Antibody recognition of a mycobacterial thioesterase domain-containing protein

The target is a thioesterase domain-containing protein from Mycobacterium, or possibly one domain of it. The site consists mostly of loops, bordered by a few helix and strand residues.

Target sequence: MNTALPPQLSALNARFETGSRLDKFLKVSFSPGPERFTAFMALSGGSVAEMLDQTATHCGTLVTGKGLPTLTMTVNYLRAGTGSSFIATTRMLSLTRTSALLRAELADEQGRAIASASVAANLRDITRYL

Starting antibody Fv: VH: EVQLVQSGAEVKKPGESLKISCKGSGYTTLDFGIGWVRQMPGKGLEWMGMINMKSSRSRYSPSFQGQVTISADKSITTAYLQWSSLKASDTAMYYCARIDTSIDKPGLGPWGQGTLVTVSS VL: DIVMTQTPLSSPVTLGQPASISCRSSQSLFQAMWGQELSWLQQRPGQPPRLLIYKASNRDSGVPDRFSGSGAGTDFTLKISRVEAEDVGVYYCMQPVLGPATFGGGTKVEIK

Modelled complex:
Amino acid sequence: MNTALPPQLSALNARFETGSRLDKFLKVSFSPGPERFTAFMALSGGSVAEMLDQTATHCGTLVTGKGLPTLTMTVNYLRAGTGSSFIATTRMLSLTRTSALLRAELADEQGRAIASASVAANLRDITRYL
Amino acid sequence: EVQLVQSGAEVKKPGESLKISCKGSGYTTLDFGIGWVRQMPGKGLEWMGMINMKSSRSRYSPSFQGQVTISADKSITTAYLQWSSLKASDTAMYYCARIDTSIDKPGLGPWGQGTLVTVSS
Amino acid sequence: DIVMTQTPLSSPVTLGQPASISCRSSQSLFQAMWGQELSWLQQRPGQPPRLLIYKASNRDSGVPDRFSGSGAGTDFTLKISRVEAEDVGVYYCMQPVLGPATFGGGTKVEIK
């Protein structure tokens, strides 16, 4: 049984928690290694952005079956991530033949918001995109 | 007013154990860290590591991993730095400092007054 | 580990004149979320270090406005517009971002 994660998600120690093609959402948990934290033991801003982007693109792929190269992403940082695990939740807001708009949110173990993102992406056939 | 008060100076012999303390006051929550910094005589500052006071998780600089233990007692808002077996090269001033992890003002301060540790035979 | 290089090593300054201290990092200190993660510390003789500047340019509470920080990426500067007697001491830059936190070697400011 093949349960391998994509490398980007594996590098963040990700786990798919729940999702729905029909309801157009995805929830992913992350338990990143120590290299993803600053010396002050707070989740790095780059790792926050990567978790949001990866969860959004995989939500889009779940819903559409296509690759979702990110065109733009706007991140609002709200709180330091000082716990050991984090939850990203993504919802698709809009879908056309060629584009998608998604909203992603990252929270700590206690449900406190760390950051949110708006993600705009194109749709590509996976074989062409890869 | 946030303050950190460290335990007093220590004179020790090589091979002895030691535990020094850093007590915080004026805090309303444990949402902060305590970092430890070594300053050898006449030298600059060296990062040793830190502890998150809320979670009690610690992280060490590679140079100090396995050399010291950083711990905390949350009930009295106190962080500790300890050696199981001191060496003469451990002679230094040791500072603790508050780590603020808020995105508005991440920083290293305020600082404790320092604990001088002298290790000689 | 990120190497932090300070210049000059020593800065003798006439009372009332400006001083300028440089810090160069071996890698960019910019981080998404956190900004330019460079701090400046002051250590007066016989005293513990004191935070002066965080995020490259923001003064800590109670720090006089004659202290200013600037810079981005790998090059940062601390300026004292008019050096006073109480400014004597060693100044360190510091980064908490990548790998272990690291400090510059220090710059001694003294009155000549």

The prefixes H: and L: mark the binder's heavy and light chains, target residues carry no prefix, and numbering is sequential along each chain. All structures and effects on binding are computed, and none has been tested by experiment. Each mutant is compared with the parent sequence, the best design up to that point.

1. The first mutant has aspartate in place of L:Ala101, a CDR-L3 residue that grazes Ala39. It is predicted to bind the target worse and is set aside. No reliable pose emerges, but a larger, charged side chain may fit poorly here.

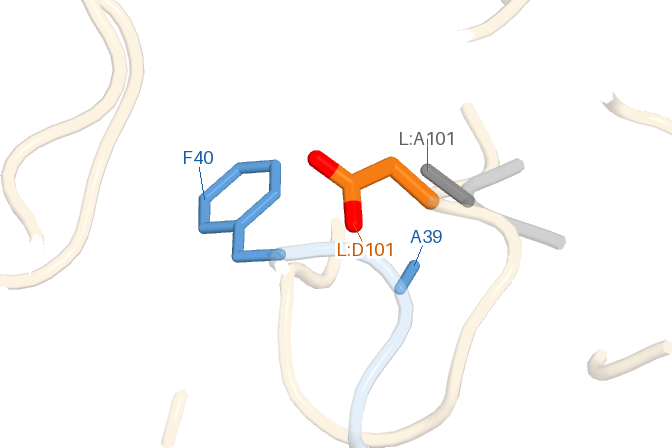
Aspartate in place of L:Ala101, overlaid on the parent's pose near Ala39 and Phe40, with the old side chain gray, the new one orange and target residues blue. The close-ups each come from a single predicted structure, whose polar contacts are dashed; some don't hold up in repeat predictions, and the text doesn't count them.

2. Glycine stands in place of H:Arg57, which lies against Met41 and hydrogen-bonds to the Thr82 backbone. In the model, this binder underperforms the parent sequence. Its pose is uncertain, though removing the side chain presumably forfeits these CDR-H2 contacts.

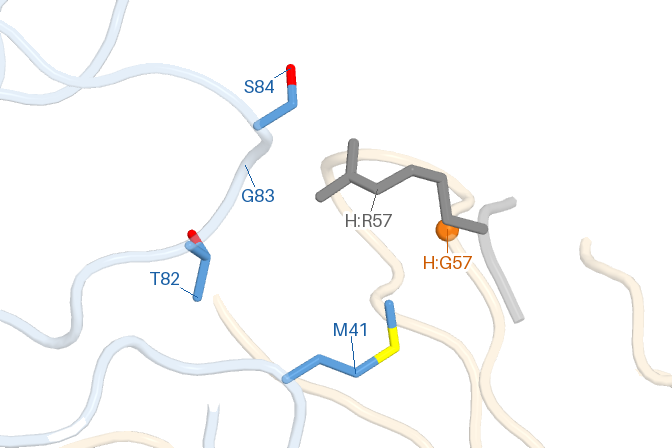
Glycine in place of H:Arg57, with Met41, Thr82 and Ser84.

3. With threonine in place of H:Ser58, which brushes Met41, the complex is expected to hold about as before, so serine stays. Threonine makes the same marginal contact, and its extra methyl group apparently adds little.

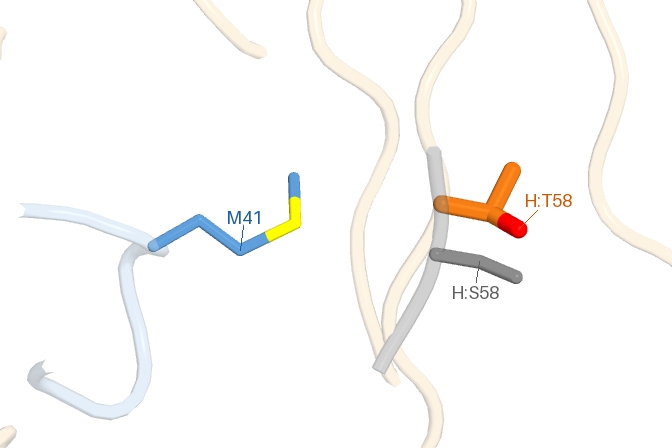
Threonine in place of H:Ser58, beside Met41.

4. Tyrosine goes in place of H:Arg59, which rests on Met41 and hydrogen-bonds to the backbone of Pro34, Phe37 and Thr38. The change seems to hurt predicted binding, and arginine is retained. The mutant cannot be placed with confidence. A single hydroxyl is probably a poor substitute for a guanidinium group, which can reach several carbonyls at once.

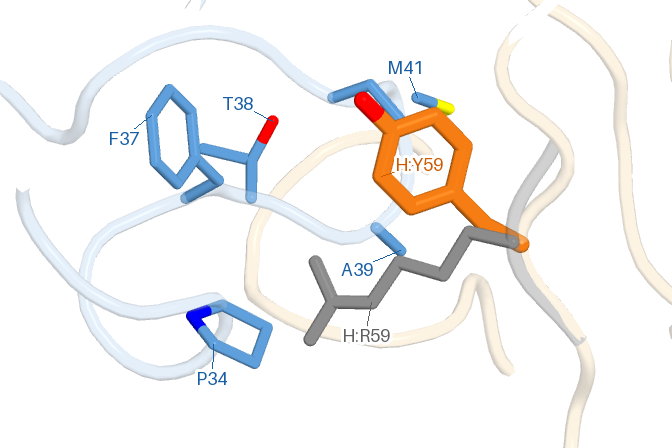
Tyrosine in place of H:Arg59, overlaid on the parent's pose near Pro34, Phe37, Thr38 and Met41.

5. This mutant has aspartate in place of L:Gln31, which skims Ser44 and Gly45 from CDR-L1. Computed affinity stands far above that of the parent sequence, and the replacement is carried forward. Aspartate hydrogen-bonds to the Gly45 backbone, while H:Ile103 gains contact with Arg79. Gly45 lies where a loop enters a helix, a setting whose exposed backbone amides likely suit a short carboxylate.

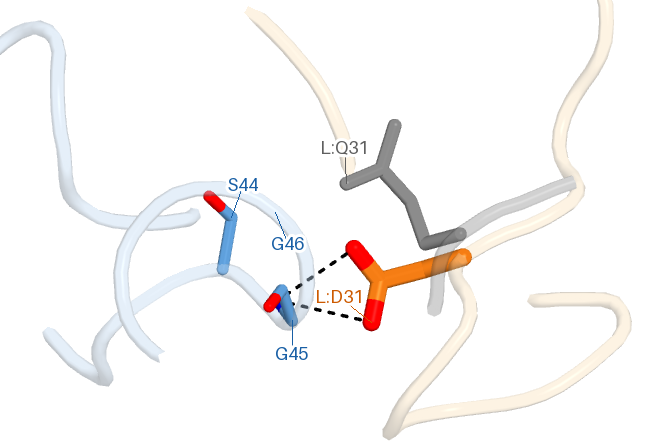
Aspartate in place of L:Gln31, with Ser44, Gly45 and Gly46.

6. Arginine in place of H:Gly107, a CDR-H3 residue at the edge of Phe40, has no appreciable effect on predicted binding, and glycine stays. Despite its length, arginine meets Phe40 just as lightly.

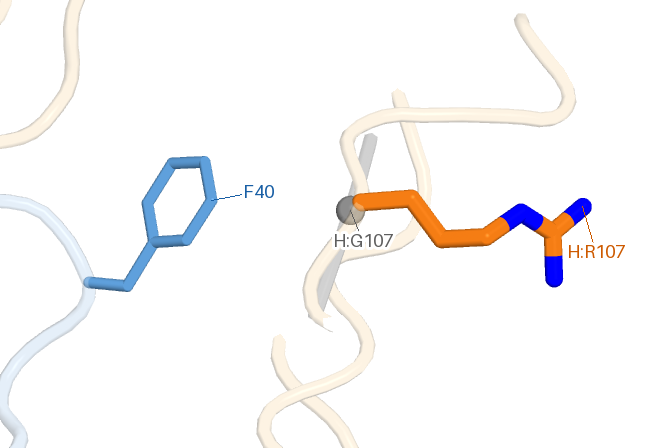
Arginine in place of H:Gly107, beside Phe40.

7. Histidine in place of H:Pro106 accompanies lysine in place of L:Leu98, and neither original residue has a steady target contact. The mutant is predicted to bind far better and becomes the parent sequence. Histidine hydrogen-bonds to Thr38 and lies against Thr38 and Phe40, whereas lysine only grazes Ala39. Contacts of H:Ile103 with Arg79 and L:Met33 with Gly45 lapse. The imidazole, offering both a flat face and polar nitrogens, plausibly contributes, but the effects of the two replacements cannot be separated.

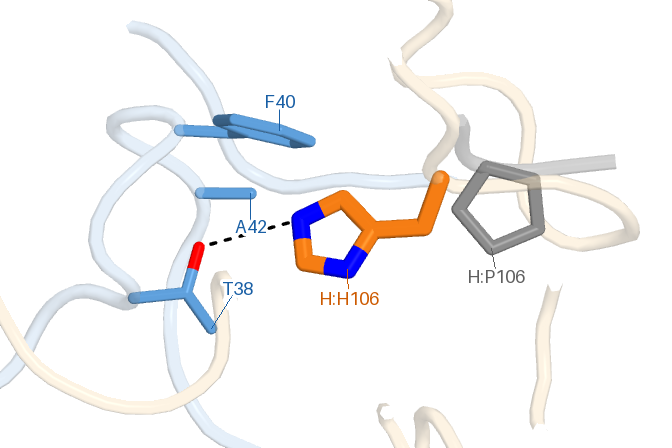
Histidine in place of H:Pro106, with Thr38, Phe40 and Ala42.

8. Threonine stands in place of both L:Asp31, which contacts Ser44 and bonds to the Gly45 backbone, and L:Val97, which brushes Phe37, Thr38 and Ala39. The modelled binder falls far short of the parent sequence. L:Thr31 has no lasting contact, and L:Thr97 remains peripheral. The H:His106 bond to Thr38 disappears, as does packing of L:Ala32 against Gly45 and H:Ile103 against Tyr77, although the contacts lost in mutant 7 return. Losing the aspartate is a likely cause, given mutant 5, but the other replacement may share responsibility.

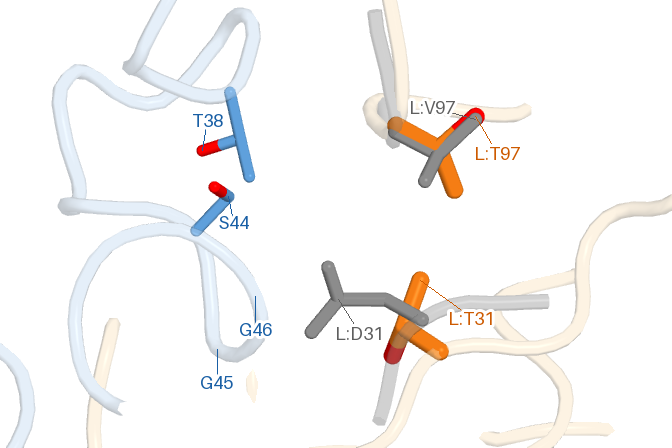
Threonine in place of L:Asp31 and L:Val97, with Thr38, Ser44 and Gly45.

9. With leucine in place of L:Gly99, which lightly meets Thr38 and Ala39, the computed complex is about as stable as before, and glycine is kept. Leucine does settle against Ala39, so an added contact need not bring a gain.

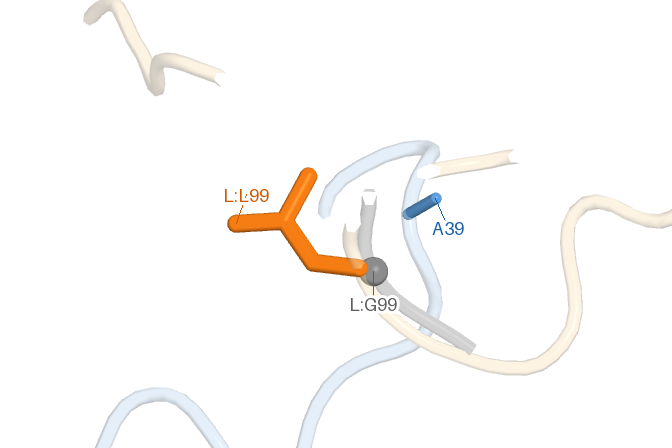
Leucine in place of L:Gly99, beside Ala39.

10. Arginine in place of H:Gly107, which still skims Phe40, is now tried in the parent carrying H:His106 and L:Lys98. The change seems to help predicted binding and is adopted. Contact with Phe40 remains slight and does not explain the gain. The contrast with mutant 6 suggests that the surrounding sequence matters.

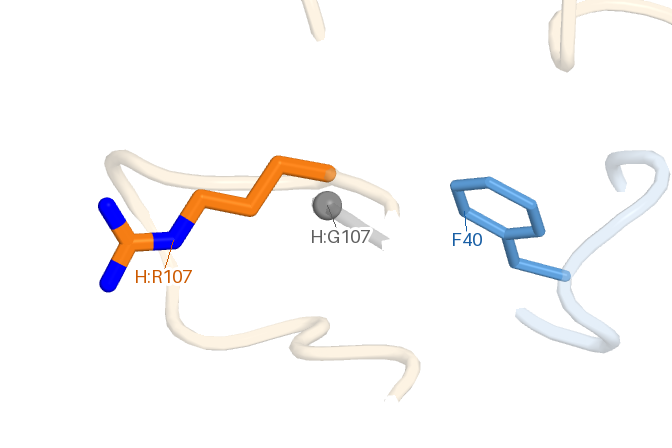
Arginine in place of H:Gly107, beside Phe40.

11. Tyrosine goes in place of L:Trp34, which rests against Ala42 and Ala80 and hydrogen-bonds to the Leu43 backbone. Predicted affinity is about level with that of the parent sequence, which is retained. Tyrosine keeps the Leu43 bond and Ala80 contact but trades Ala42 for Thr38. Elsewhere H:Thr101 reaches Thr82, H:Ile103 reaches Arg79 and L:Ala32 reaches Tyr77, while H:His106 stops packing against Thr38. Either aromatic hydrogen-bond donor appears to serve.

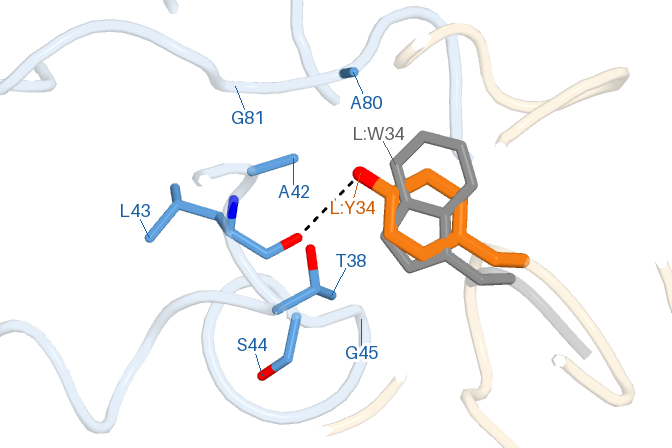
Tyrosine in place of L:Trp34, with Thr38, Ala42, Leu43 and Ala80.

12. This mutant combines threonine in place of H:Ser58, at the fringe of Met41, with tyrosine in place of L:Trp34, which contacts Ala42, Leu43 and Ala80. The pair has essentially no effect on modelled binding and is not kept. Tyrosine again bonds to Leu43 and meets Thr38, and threonine stays marginal, consistent with the neutral result of each alone.

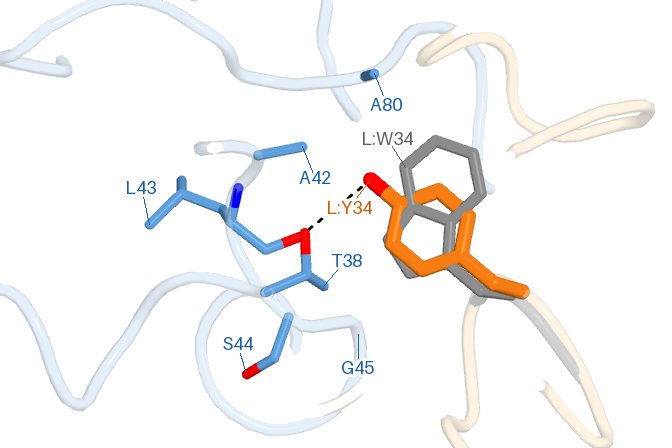
Tyrosine in place of L:Trp34, with Thr38, Ala42, Leu43 and Ala80.

13. Histidine stands in place of L:Val97, which brushes Phe37, Thr38 and Ala39. The mutant is expected to bind about as well, and valine stays. The ring makes the same faint contacts, suggesting a tolerant position at the rim.

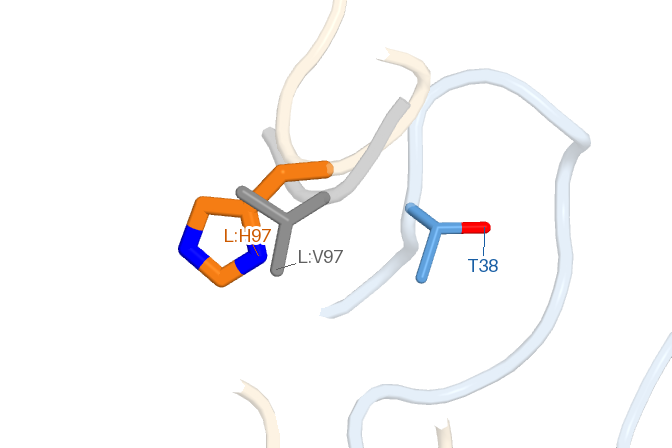
Histidine in place of L:Val97, beside Thr38.

14. Lysine in place of H:Arg107, which grazes Phe40, accompanies alanine in place of L:Val97, which skirts Phe37 through Ala39. In the model this binder performs like the parent sequence, and neither replacement is adopted. The light contacts persist, so neither position seems to demand an exact shape.

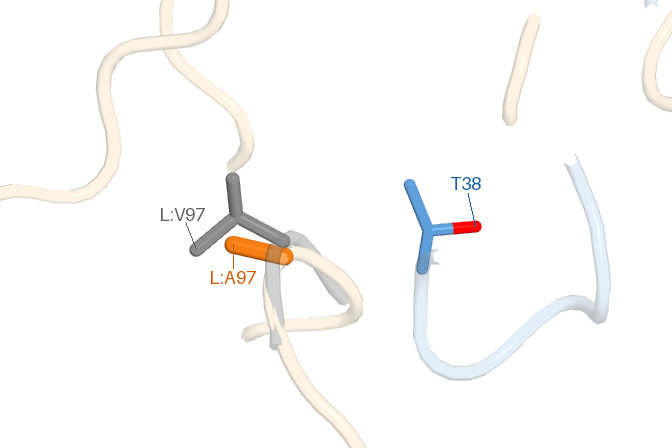
Alanine in place of L:Val97, beside Thr38.

15. With glutamine in place of L:Ala101, which only just reaches Ala39, the predicted complex weakens greatly, and alanine remains. Glutamine hydrogen-bonds to the Ala39 backbone and presses against Ala39 and Phe40, but framework residue H:Trp47 loses its contact with Phe40. The added bulk probably disturbs the pocket around that ring, costing more than the bond returns.

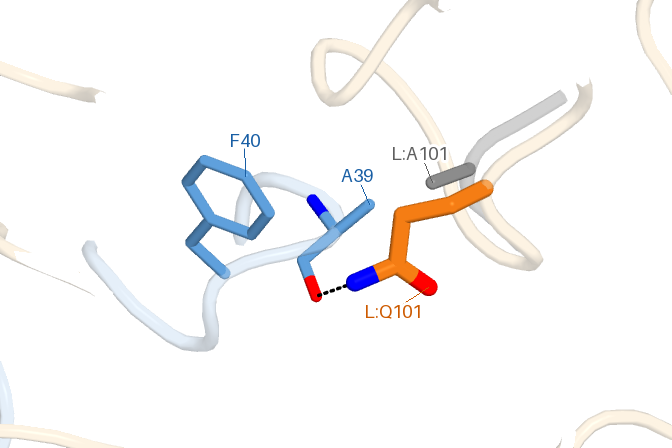
Glutamine in place of L:Ala101, with Ala39 and Phe40.

16. Tyrosine in place of L:Trp34, the partner of Ala42, Leu43 and Ala80, is paired with leucine in place of L:Glu37, which has no consistent target contact. The pair improves predicted binding, and both are carried forward. Tyrosine bonds to Leu43 and lies against Thr38 and Ala80, while leucine brushes Thr38. H:Thr101, H:Ile103 and L:Met33 gain contacts with Thr82, Arg79 and Gly45, respectively. Since tyrosine alone is neutral in this parent, the gain appears to require leucine, perhaps because it removes a charge near the interface.

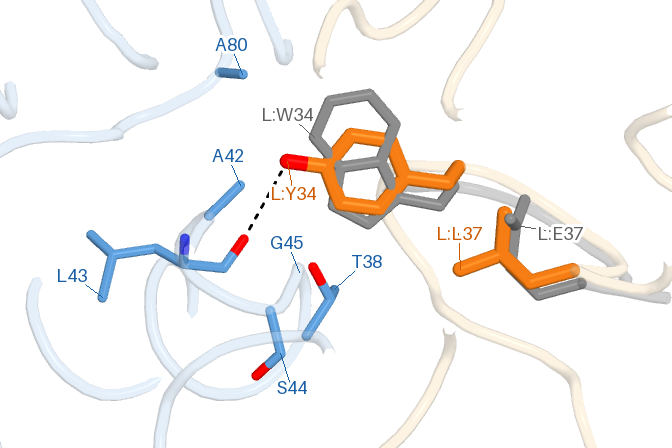
Tyrosine in place of L:Trp34 and leucine in place of L:Glu37, with Thr38, Ala42, Leu43 and Ala80.

17. Tyrosine goes in place of L:Ala101, still in slight contact with Ala39. The change seems to hurt computed binding severely and is dropped. Tyrosine lies against Thr38 and Ala39 and bonds to their backbone, but H:Arg57 loses Met41 and L:Tyr34 loses Ala80. Crowding would account for aspartate, glutamine and tyrosine all faring poorly here.

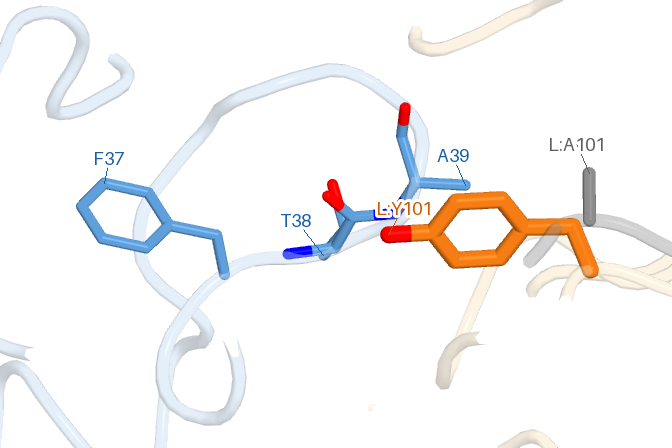
Tyrosine in place of L:Ala101, with Phe37, Thr38 and Ala39.

The best design is mutant 16, which is predicted to bind far better than the start. It carries H:His106, H:Arg107, L:Asp31, L:Tyr34, L:Leu37 and L:Lys98.

Final sequence: VH: EVQLVQSGAEVKKPGESLKISCKGSGYTTLDFGIGWVRQMPGKGLEWMGMINMKSSRSRYSPSFQGQVTISADKSITTAYLQWSSLKASDTAMYYCARIDTSIDKHRLGPWGQGTLVTVSS VL: DIVMTQTPLSSPVTLGQPASISCRSSQSLFDAMYGQLLSWLQQRPGQPPRLLIYKASNRDSGVPDRFSGSGAGTDFTLKISRVEAEDVGVYYCMQPVKGPATFGGGTKVEIK

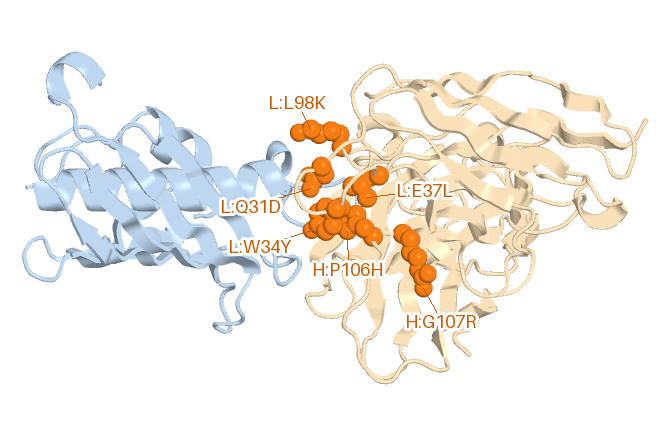
The whole final complex, with the target pale blue, the binder pale orange and side chains that differ from the start as orange spheres.

The predictions favor a largely hydrophobic enclosure for Phe40, built from H:Trp47, H:Met50, H:Ile99, H:Leu108, L:Met94 and L:Pro96, with further nonpolar packing by H:Ile103 along Tyr77 through Arg79. Around this core they favor side chains that engage the target's backbone: aspartate at L:31 for Gly45, and tryptophan or tyrosine at L:34 for Leu43. Arginines at H:57 and H:59 are worth keeping beside Met41, although the final model shows them packing without their initial hydrogen bonds.

Histidine at H:106, which spans Thr38 and Phe40, is favored together with lysine at L:98. In that setting the models also prefer arginine to glycine at H:107, and leucine to glutamate at L:37 alongside L:Tyr34. Positions H:58, L:97 and L:99 tolerate some variation without benefit. The predictions argue against giving up L:Asp31 or either arginine beside Met41, and against enlarging L:Ala101, even when the larger side chain makes new hydrogen bonds.